The target is a transcriptional regulator of the Spx/MgsR family from Bacillota. Its site is a largely helical surface with adjoining loops, rich in acidic residues and dotted with basic and hydrophobic ones.

Target sequence: MKLICYKRCSTCKGVEKILDEKNISYELRDIKDENPTREELKAWHEKSGYDIKRFFNTSGKIYREENLKDKLKDMSLEEKYDLLATDGMIVKRPILFTDDDKILVGPDVKKYLESL

Starting antibody Fv: VH: QITLKESGPTLVKPTQTLTLTCTVSGFSLTNYLVNWIRQPPGKALEWLGVILPVNLKFYNAAFMSRLTITKDNSKNQVVLTMNNMDPVDTATYYCARTDPNRRIRGLEYWGQGTLVTVSS VL: DIQMTQSPSSLSASVGDRVTITCKASQDIDSNLAWYQQKPGKAPKLLIYDASKRFTGVPDRFSGSGYGTDFTFTISSLQPEDIATYFCQQYGFSRQTFGQGTKLEIK

The two are predicted to dock like this:
Amino acid sequence: MKLICYKRCSTCKGVEKILDEKNISYELRDIKDENPTREELKAWHEKSGYDIKRFFNTSGKIYREENLKDKLKDMSLEEKYDLLATDGMIVKRPILFTDDDKILVGPDVKKYLESL
Amino acid sequence: QITLKESGPTLVKPTQTLTLTCTVSGFSLTNYLVNWIRQPPGKALEWLGVILPVNLKFYNAAFMSRLTITKDNSKNQVVLTMNNMDPVDTATYYCARTDPNRRIRGLEYWGQGTLVTVSS
Amino acid sequence: DIQMTQSPSSLSASVGDRVTITCKASQDIDSNLAWYQQKPGKAPKLLIYDASKRFTGVPDRFSGSGYGTDFTFTISSLQPEDIATYFCQQYGFSRQTFGQGTKLEIK
């Protein structure tokens, strides 16, 4: 499995602990140090089946301060990918790539891992 | 070689509108953020705002009512417009680049700056 | 608004000294902090980003550390060319703010 997380996030630490306790092998990518590209975000979004809003860190400081909830209404999907690619801290974490080729975001990651 | 250069008037009268142009070279405005920063003589730097590749803008709320940032990607220009100038707006104005793709979140390359004096 | 409180406002040190400058954020900014060097009449230069990462070409004597609200910038062995004013900057919020600066002089 591949896990995209922020190294200082407690939710992410909880997910890593579950993976370790279940002896699941995974690669770890830090969302801040290796932020997703526009191309990656497009591919992940299209494969995941989620609404694009699930990829935004809606509790984040920038999201709230700039009122991105309202600004996103006037943006195309391509512009949303470009915005997400500008700062890894705008992107929702954790993101899990499962061995059966699924992409899970946020709370669904922990739910999935606990069901194994 | 990456360069940014600020150009425009060096003297503006109170109440007038300031227009500054940042001309960039060595990179595309479709891939990088451009910030505007000013520094009053002998004082701290003040961040004014930023324009993103996606043409979204974030402004410092203290200037938001009178500040506009626009760009023309084909001309490699980012334009700062500030209305209702006052003597307290006398400062050196800088443009500076941020690279979203390399995790370098700081202001990595700066123009040399242009001093704008606001007086009658 | 996020206030950046920088200390000291000025300091004087000898060549070879270890110099430490601190920056405190009024709210948690994670590691979203940069340090700049500005010489008189010149634009600032980026030294450190993301609290602890040196920008390209920055000498090893410059370092940074910290997380959350408390940040430290260190020059391990002061050189004559390090005379400048040093600023911290936060970018953990969309409105970015700078510290008031620390003027560094050589005795």

All structures and binding effects here were computed, and experiments might show something different. Binder residues carry H: or L: for the heavy or light chain, target residues have no prefix, and numbering is sequential along each chain.

## Step 1: L:30

For D to K at position L:30, the call was that predicted binding fell far below that of the starting design. In CDR-L1, L:D30 had hydrogen-bonded to Y6 and rested against it, whereas the variant could not be placed reliably. A positive charge near R8 may have been unwelcome.

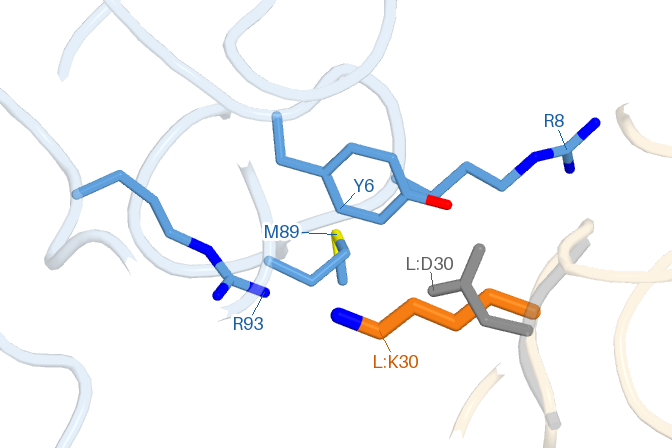
D to K at L:30 overlaid on the earlier pose, with the old side chain gray, the new one orange, and target residues Y6, R8, M89 and R93 blue. In every panel, a dashed line is a polar contact in that particular model; the text follows the consensus of the predictions, so the two can differ.

## Step 2: H:52 and L:95

With L to T at position H:52 and R to K at position L:95, predicted binding went down sharply. H:L52 in CDR-H2 had leaned on T86, and L:R95 in CDR-L3 had grazed E65. No trustworthy pose emerged, and the loss could not be assigned to either mutation.

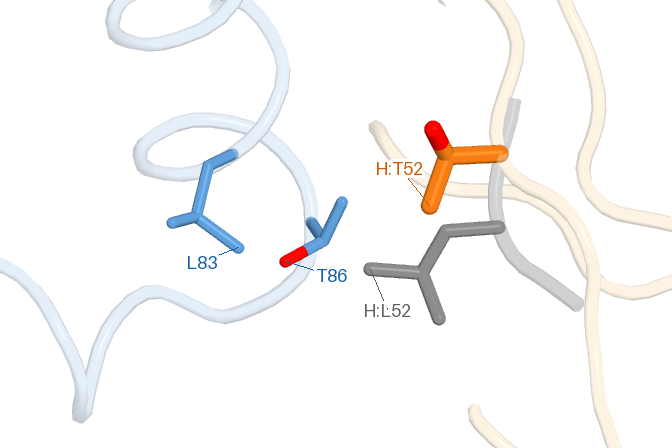
L to T at H:52, with target residues L83 and T86.

## Step 3: H:57

K to E at position H:57: modelled binding deteriorated greatly versus the running best. This CDR-H2 lysine had only brushed E66 and K71, and the variant's placement was uncertain. Such light contacts did not explain the loss, although added negative charge might suit an acidic site poorly.

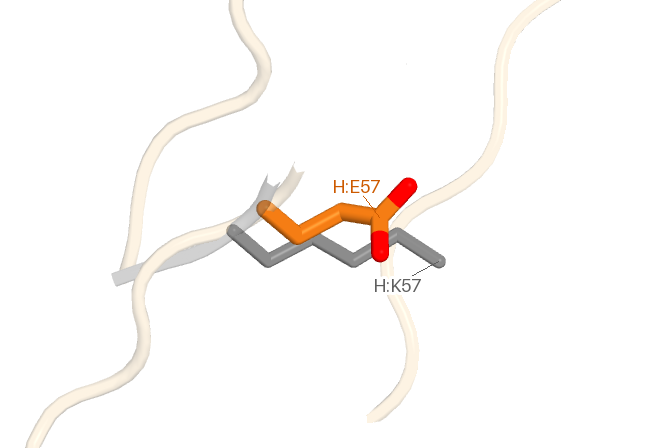
K to E at H:57, with no target residue near enough to draw.

## Step 4: L:30 and L:53

The variant with D to K at position L:30 and K to R at position L:53 showed much reduced predicted binding. The original residues had hydrogen-bonded to Y6 and formed a salt bridge with D33, respectively. The variant had no dependable pose, and step 1 suggested that L:K30 alone could account for that.

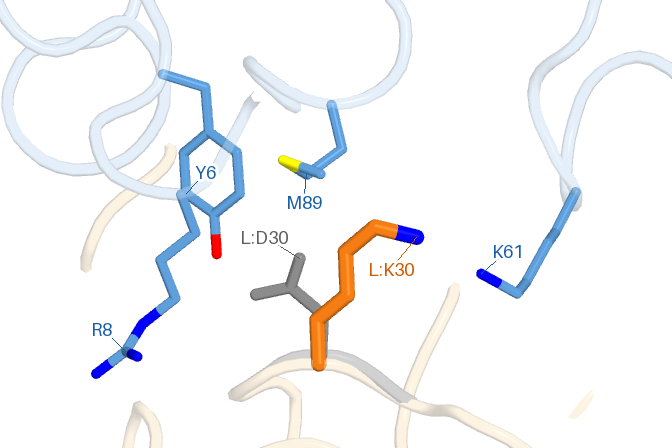
D to K at L:30 overlaid on the earlier pose, with target residues Y6, R8, K61 and M89.

## Step 5: L:28

Introduced into this binder, D to E at position L:28 was a setback for predicted binding. L:D28 in CDR-L1 had made a backbone hydrogen bond to K61, while the variant's contacts were unresolved. Charge was conserved, so the extra length may have fitted the loop less well. The starting design remained the running best.

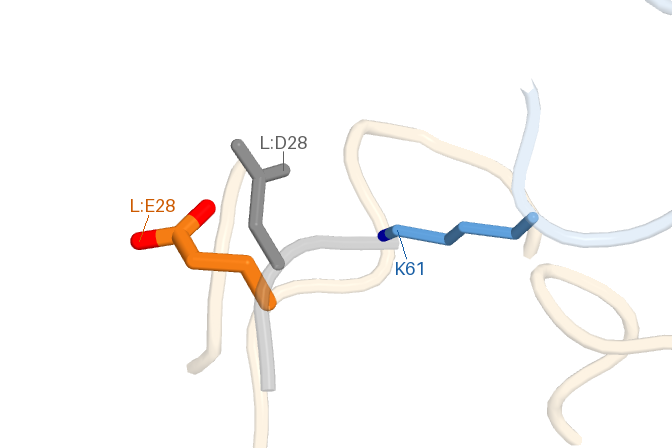
D to E at L:28, with target residue K61.

## Step 6: H:54 and H:100

For V to A at position H:54 and P to F at position H:100, the call was that predicted binding rose. H:V54 had sat against E79 and D82. In a shifted pose, H:A54 met E78 and E79 and made a backbone hydrogen bond to D82, perhaps because a smaller residue let CDR-H2 approach. In CDR-H3, H:100 traded a backbone hydrogen bond to N35 for packing that extended from T86 to D82 and A85.

H:L52 and H:P53 also reached D82, and H:L56 reached M75, while H:F58 left E66 and H:R103 left D33. Neither mutation was tested alone, and both were carried forward.

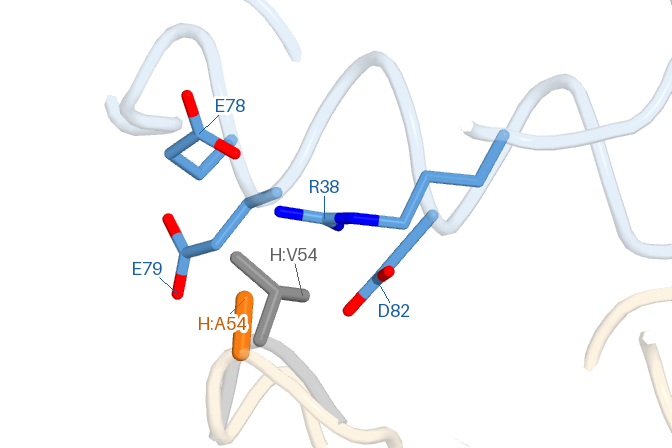
V to A at H:54, with the old binder overlaid on the new pose beside target residues R38, E78, E79 and D82.

## Step 7: H:105

With R to G at position H:105, predicted binding stayed about level. Glycine removed a CDR-H3 salt bridge with D87, but also a like-charge encounter with K32, and H:N101 gained a backbone hydrogen bond to N35. These effects may have cancelled. The arginine was retained.

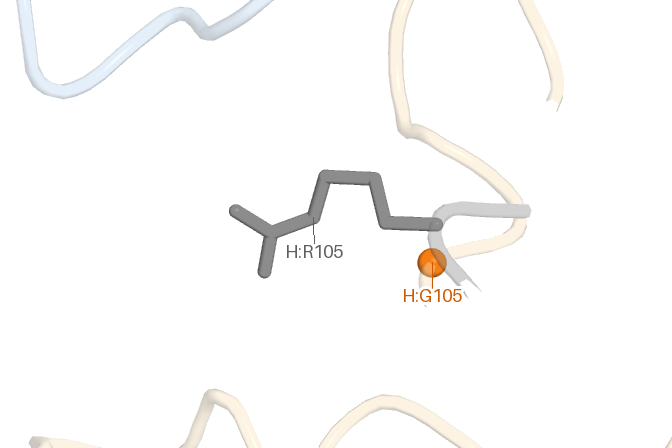
R to G at H:105, with the old binder overlaid on the new pose and no target residue near enough to draw.

## Step 8: L:30

D to F at position L:30: modelled binding held roughly steady versus the running best. In the shifted pose, L:D30 only skimmed M89. Phenylalanine packed against that methionine, while H:P53 lost contact with D82. The position apparently tolerated uncharged bulk, but the mutation was not kept.

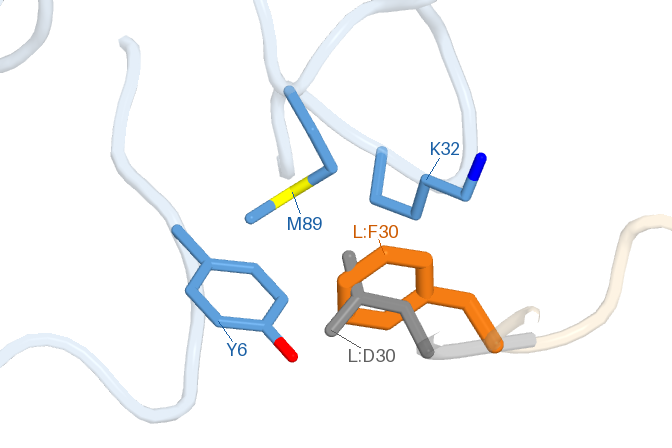
D to F at L:30, with target residues Y6, K32 and M89.

## Step 9: H:100 and L:53

The variant with F to N at position H:100 and K to N at position L:53 showed essentially unchanged predicted binding. The ring's packing against D82, A85 and T86 dwindled to a faint touch on A85, and L:53 in CDR-L2 lost its marginal contact with D33. This hinted that the ring was not essential to the gain in step 6. Neither mutation was adopted.

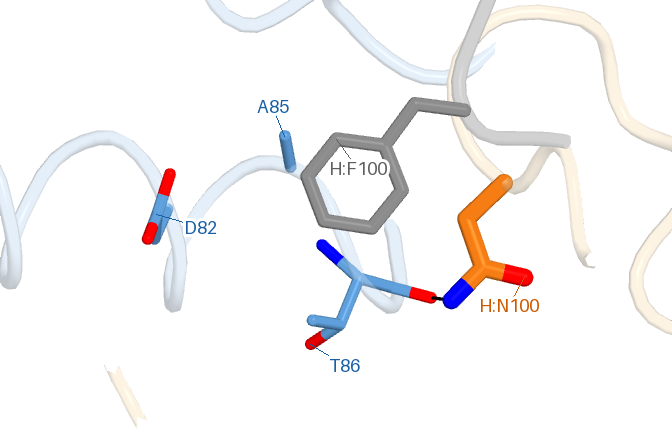
F to N at H:100, with target residues D82, A85 and T86.

## Step 10: L:32

Introduced into the running best, N to D at position L:32 improved predicted binding. The CDR-L1 asparagine had hydrogen-bonded to K32 and D87. Aspartate formed a salt bridge with K32, which seemingly outweighed its closeness to the like-charged D87. H:R103 also gained a hydrogen bond to N35. The mutation was carried forward.

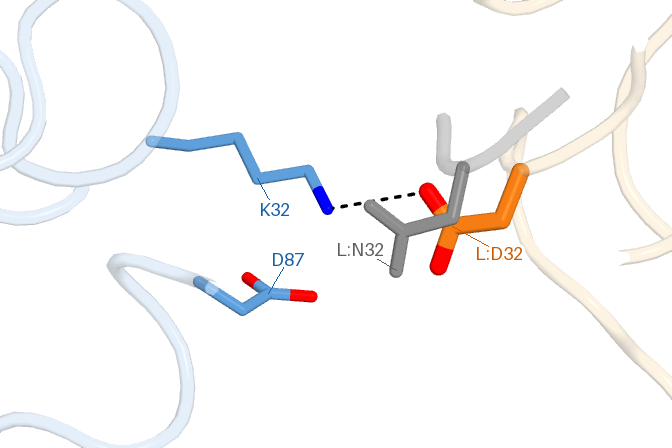
N to D at L:32, with target residues K32 and D87.

## Step 11: H:31

For N to G at position H:31, the call was that predicted binding was about flat. The CDR-H1 asparagine had scarcely reached R38, and glycine made no lasting contact, so there was probably little to lose. The running best stood.

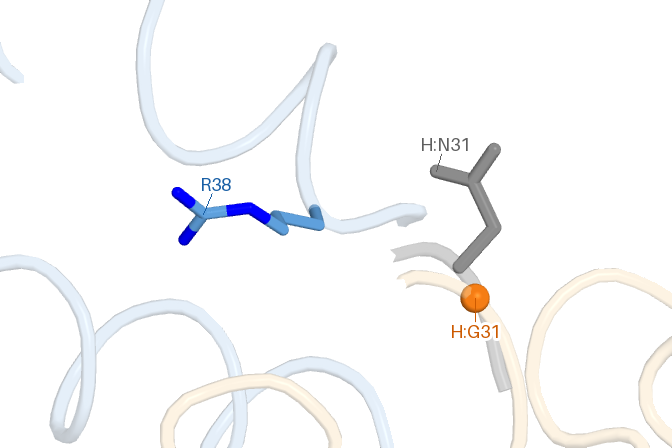
N to G at H:31, with target residue R38.

## Step 12: H:105 and L:28

With R to S at position H:105 and D to S at position L:28, predicted binding dropped steeply. H:S105 lost the D87 salt bridge, while L:S28 kept the backbone hydrogen bond to K61. H:R102 engaged T86 and D87 but came near the like-charged K32. H:R103 lost its hydrogen bonds to N35, and L:F93 left E66.

Because glycine had been tolerated at H:105, suspicion fell on L:28 or on the combination, without proof of either. Both mutations were discarded.

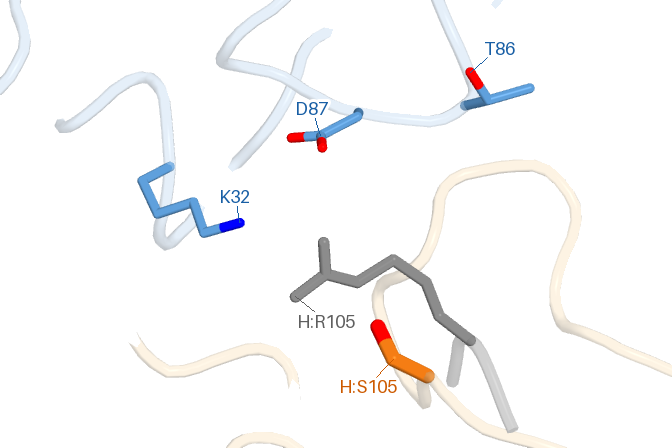
R to S at H:105, with target residues K32, T86 and D87.

## Step 13: L:93

F to L at position L:93: modelled binding improved over the running best. The CDR-L3 phenylalanine had lain against I62, E66, L83 and T86. Leucine kept all but T86, and L:R95 gained a salt bridge with E65. The smaller hydrophobic side chain may have let the loop settle more favorably. It was carried forward.

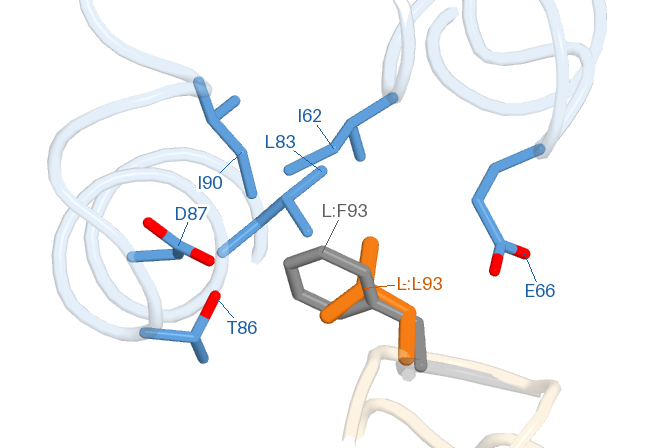
F to L at L:93, with target residues I62, E66, L83, T86, D87 and I90.

## Step 14: H:55 and H:56

The variant with N to G at position H:55 and L to R at position H:56 showed improved predicted binding. H:55 grazed E79 both before and after. H:L56 had packed against M75, E79 and L83. Arginine gave up L83 but added a salt bridge and a backbone hydrogen bond with E79, plus a hydrogen bond to the backbone of D74. H:F100 also picked up contact with T86.

Arginine's long stem and charged tip plausibly suited this mixed hydrophobic and acidic patch, though glycine may have helped CDR-H2 turn. Both mutations were kept.

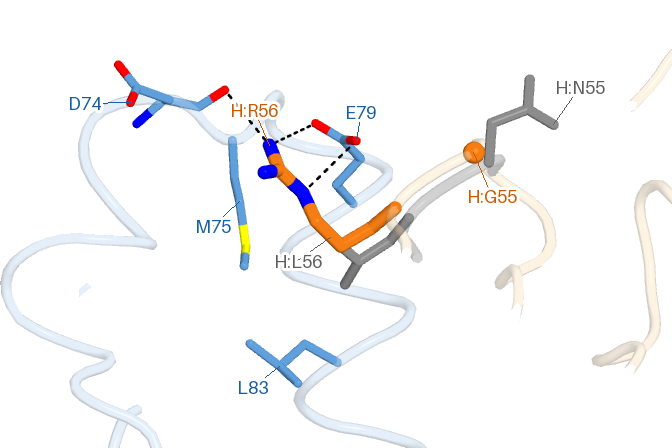
L to R at H:56 and N to G at H:55, with target residues D74, M75, E79 and L83.

## Step 15: H:105 and L:32

Introduced together, R to Q at position H:105 and D to V at position L:32 were a setback for predicted binding. Neither new residue held a stable contact, so the salt bridges with D87 and K32 disappeared. New bridges from L:D28 and L:D30 to K61, and contact between H:F100 and R38, did not compensate. Steps 7 and 10 pointed to L:32 as the likelier cause. Neither mutation was kept.

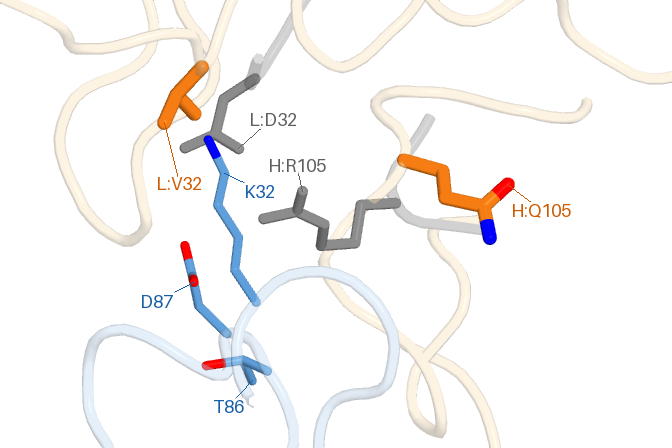
R to Q at H:105 and D to V at L:32, with target residues K32, T86 and D87.

## The overall best

The design from step 14 ranked highest, with predicted binding far better than the start and a confidently modelled interface. It carried H:A54, H:G55, H:R56, H:F100, L:D32 and L:L93.

Final sequence: VH: QITLKESGPTLVKPTQTLTLTCTVSGFSLTNYLVNWIRQPPGKALEWLGVILPAGRKFYNAAFMSRLTITKDNSKNQVVLTMNNMDPVDTATYYCARTDFNRRIRGLEYWGQGTLVTVSS VL: DIQMTQSPSSLSASVGDRVTITCKASQDIDSDLAWYQQKPGKAPKLLIYDASKRFTGVPDRFSGSGYGTDFTFTISSLQPEDIATYFCQQYGLSRQTFGQGTKLEIK

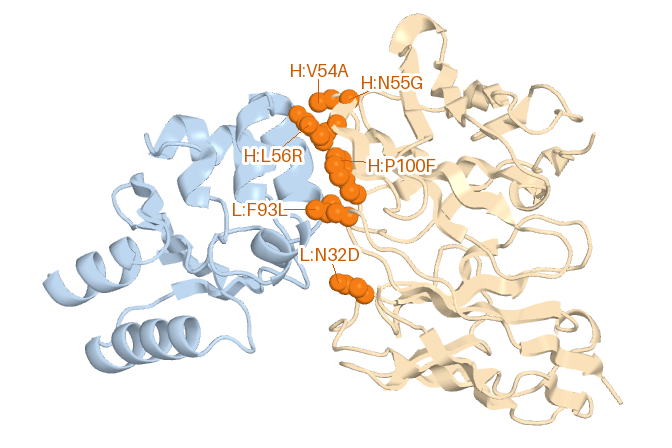
The final complex, with the target pale blue, the binder pale orange and side chains that differ from the start as orange spheres.

## What this target wants

Against the acidic stretch from D74 to D82, the predictions favored small residues at H:54 and H:55 and arginine at H:56, although each was tested only in a pair. The cleanest evidence supported aspartate at L:32 facing K32, and leucine at L:93 against E66 and L83, with L:R95 bridging to E65. H:R103 supplied hydrogen bonds to N35, while H:31, H:100 and H:105 each tolerated a smaller residue.

The predictions disfavored lysine at L:30 and glutamate at H:57, both tested in the starting design. They also favored keeping aspartate at L:28 and avoiding the joint replacement of H:L52 and L:R95.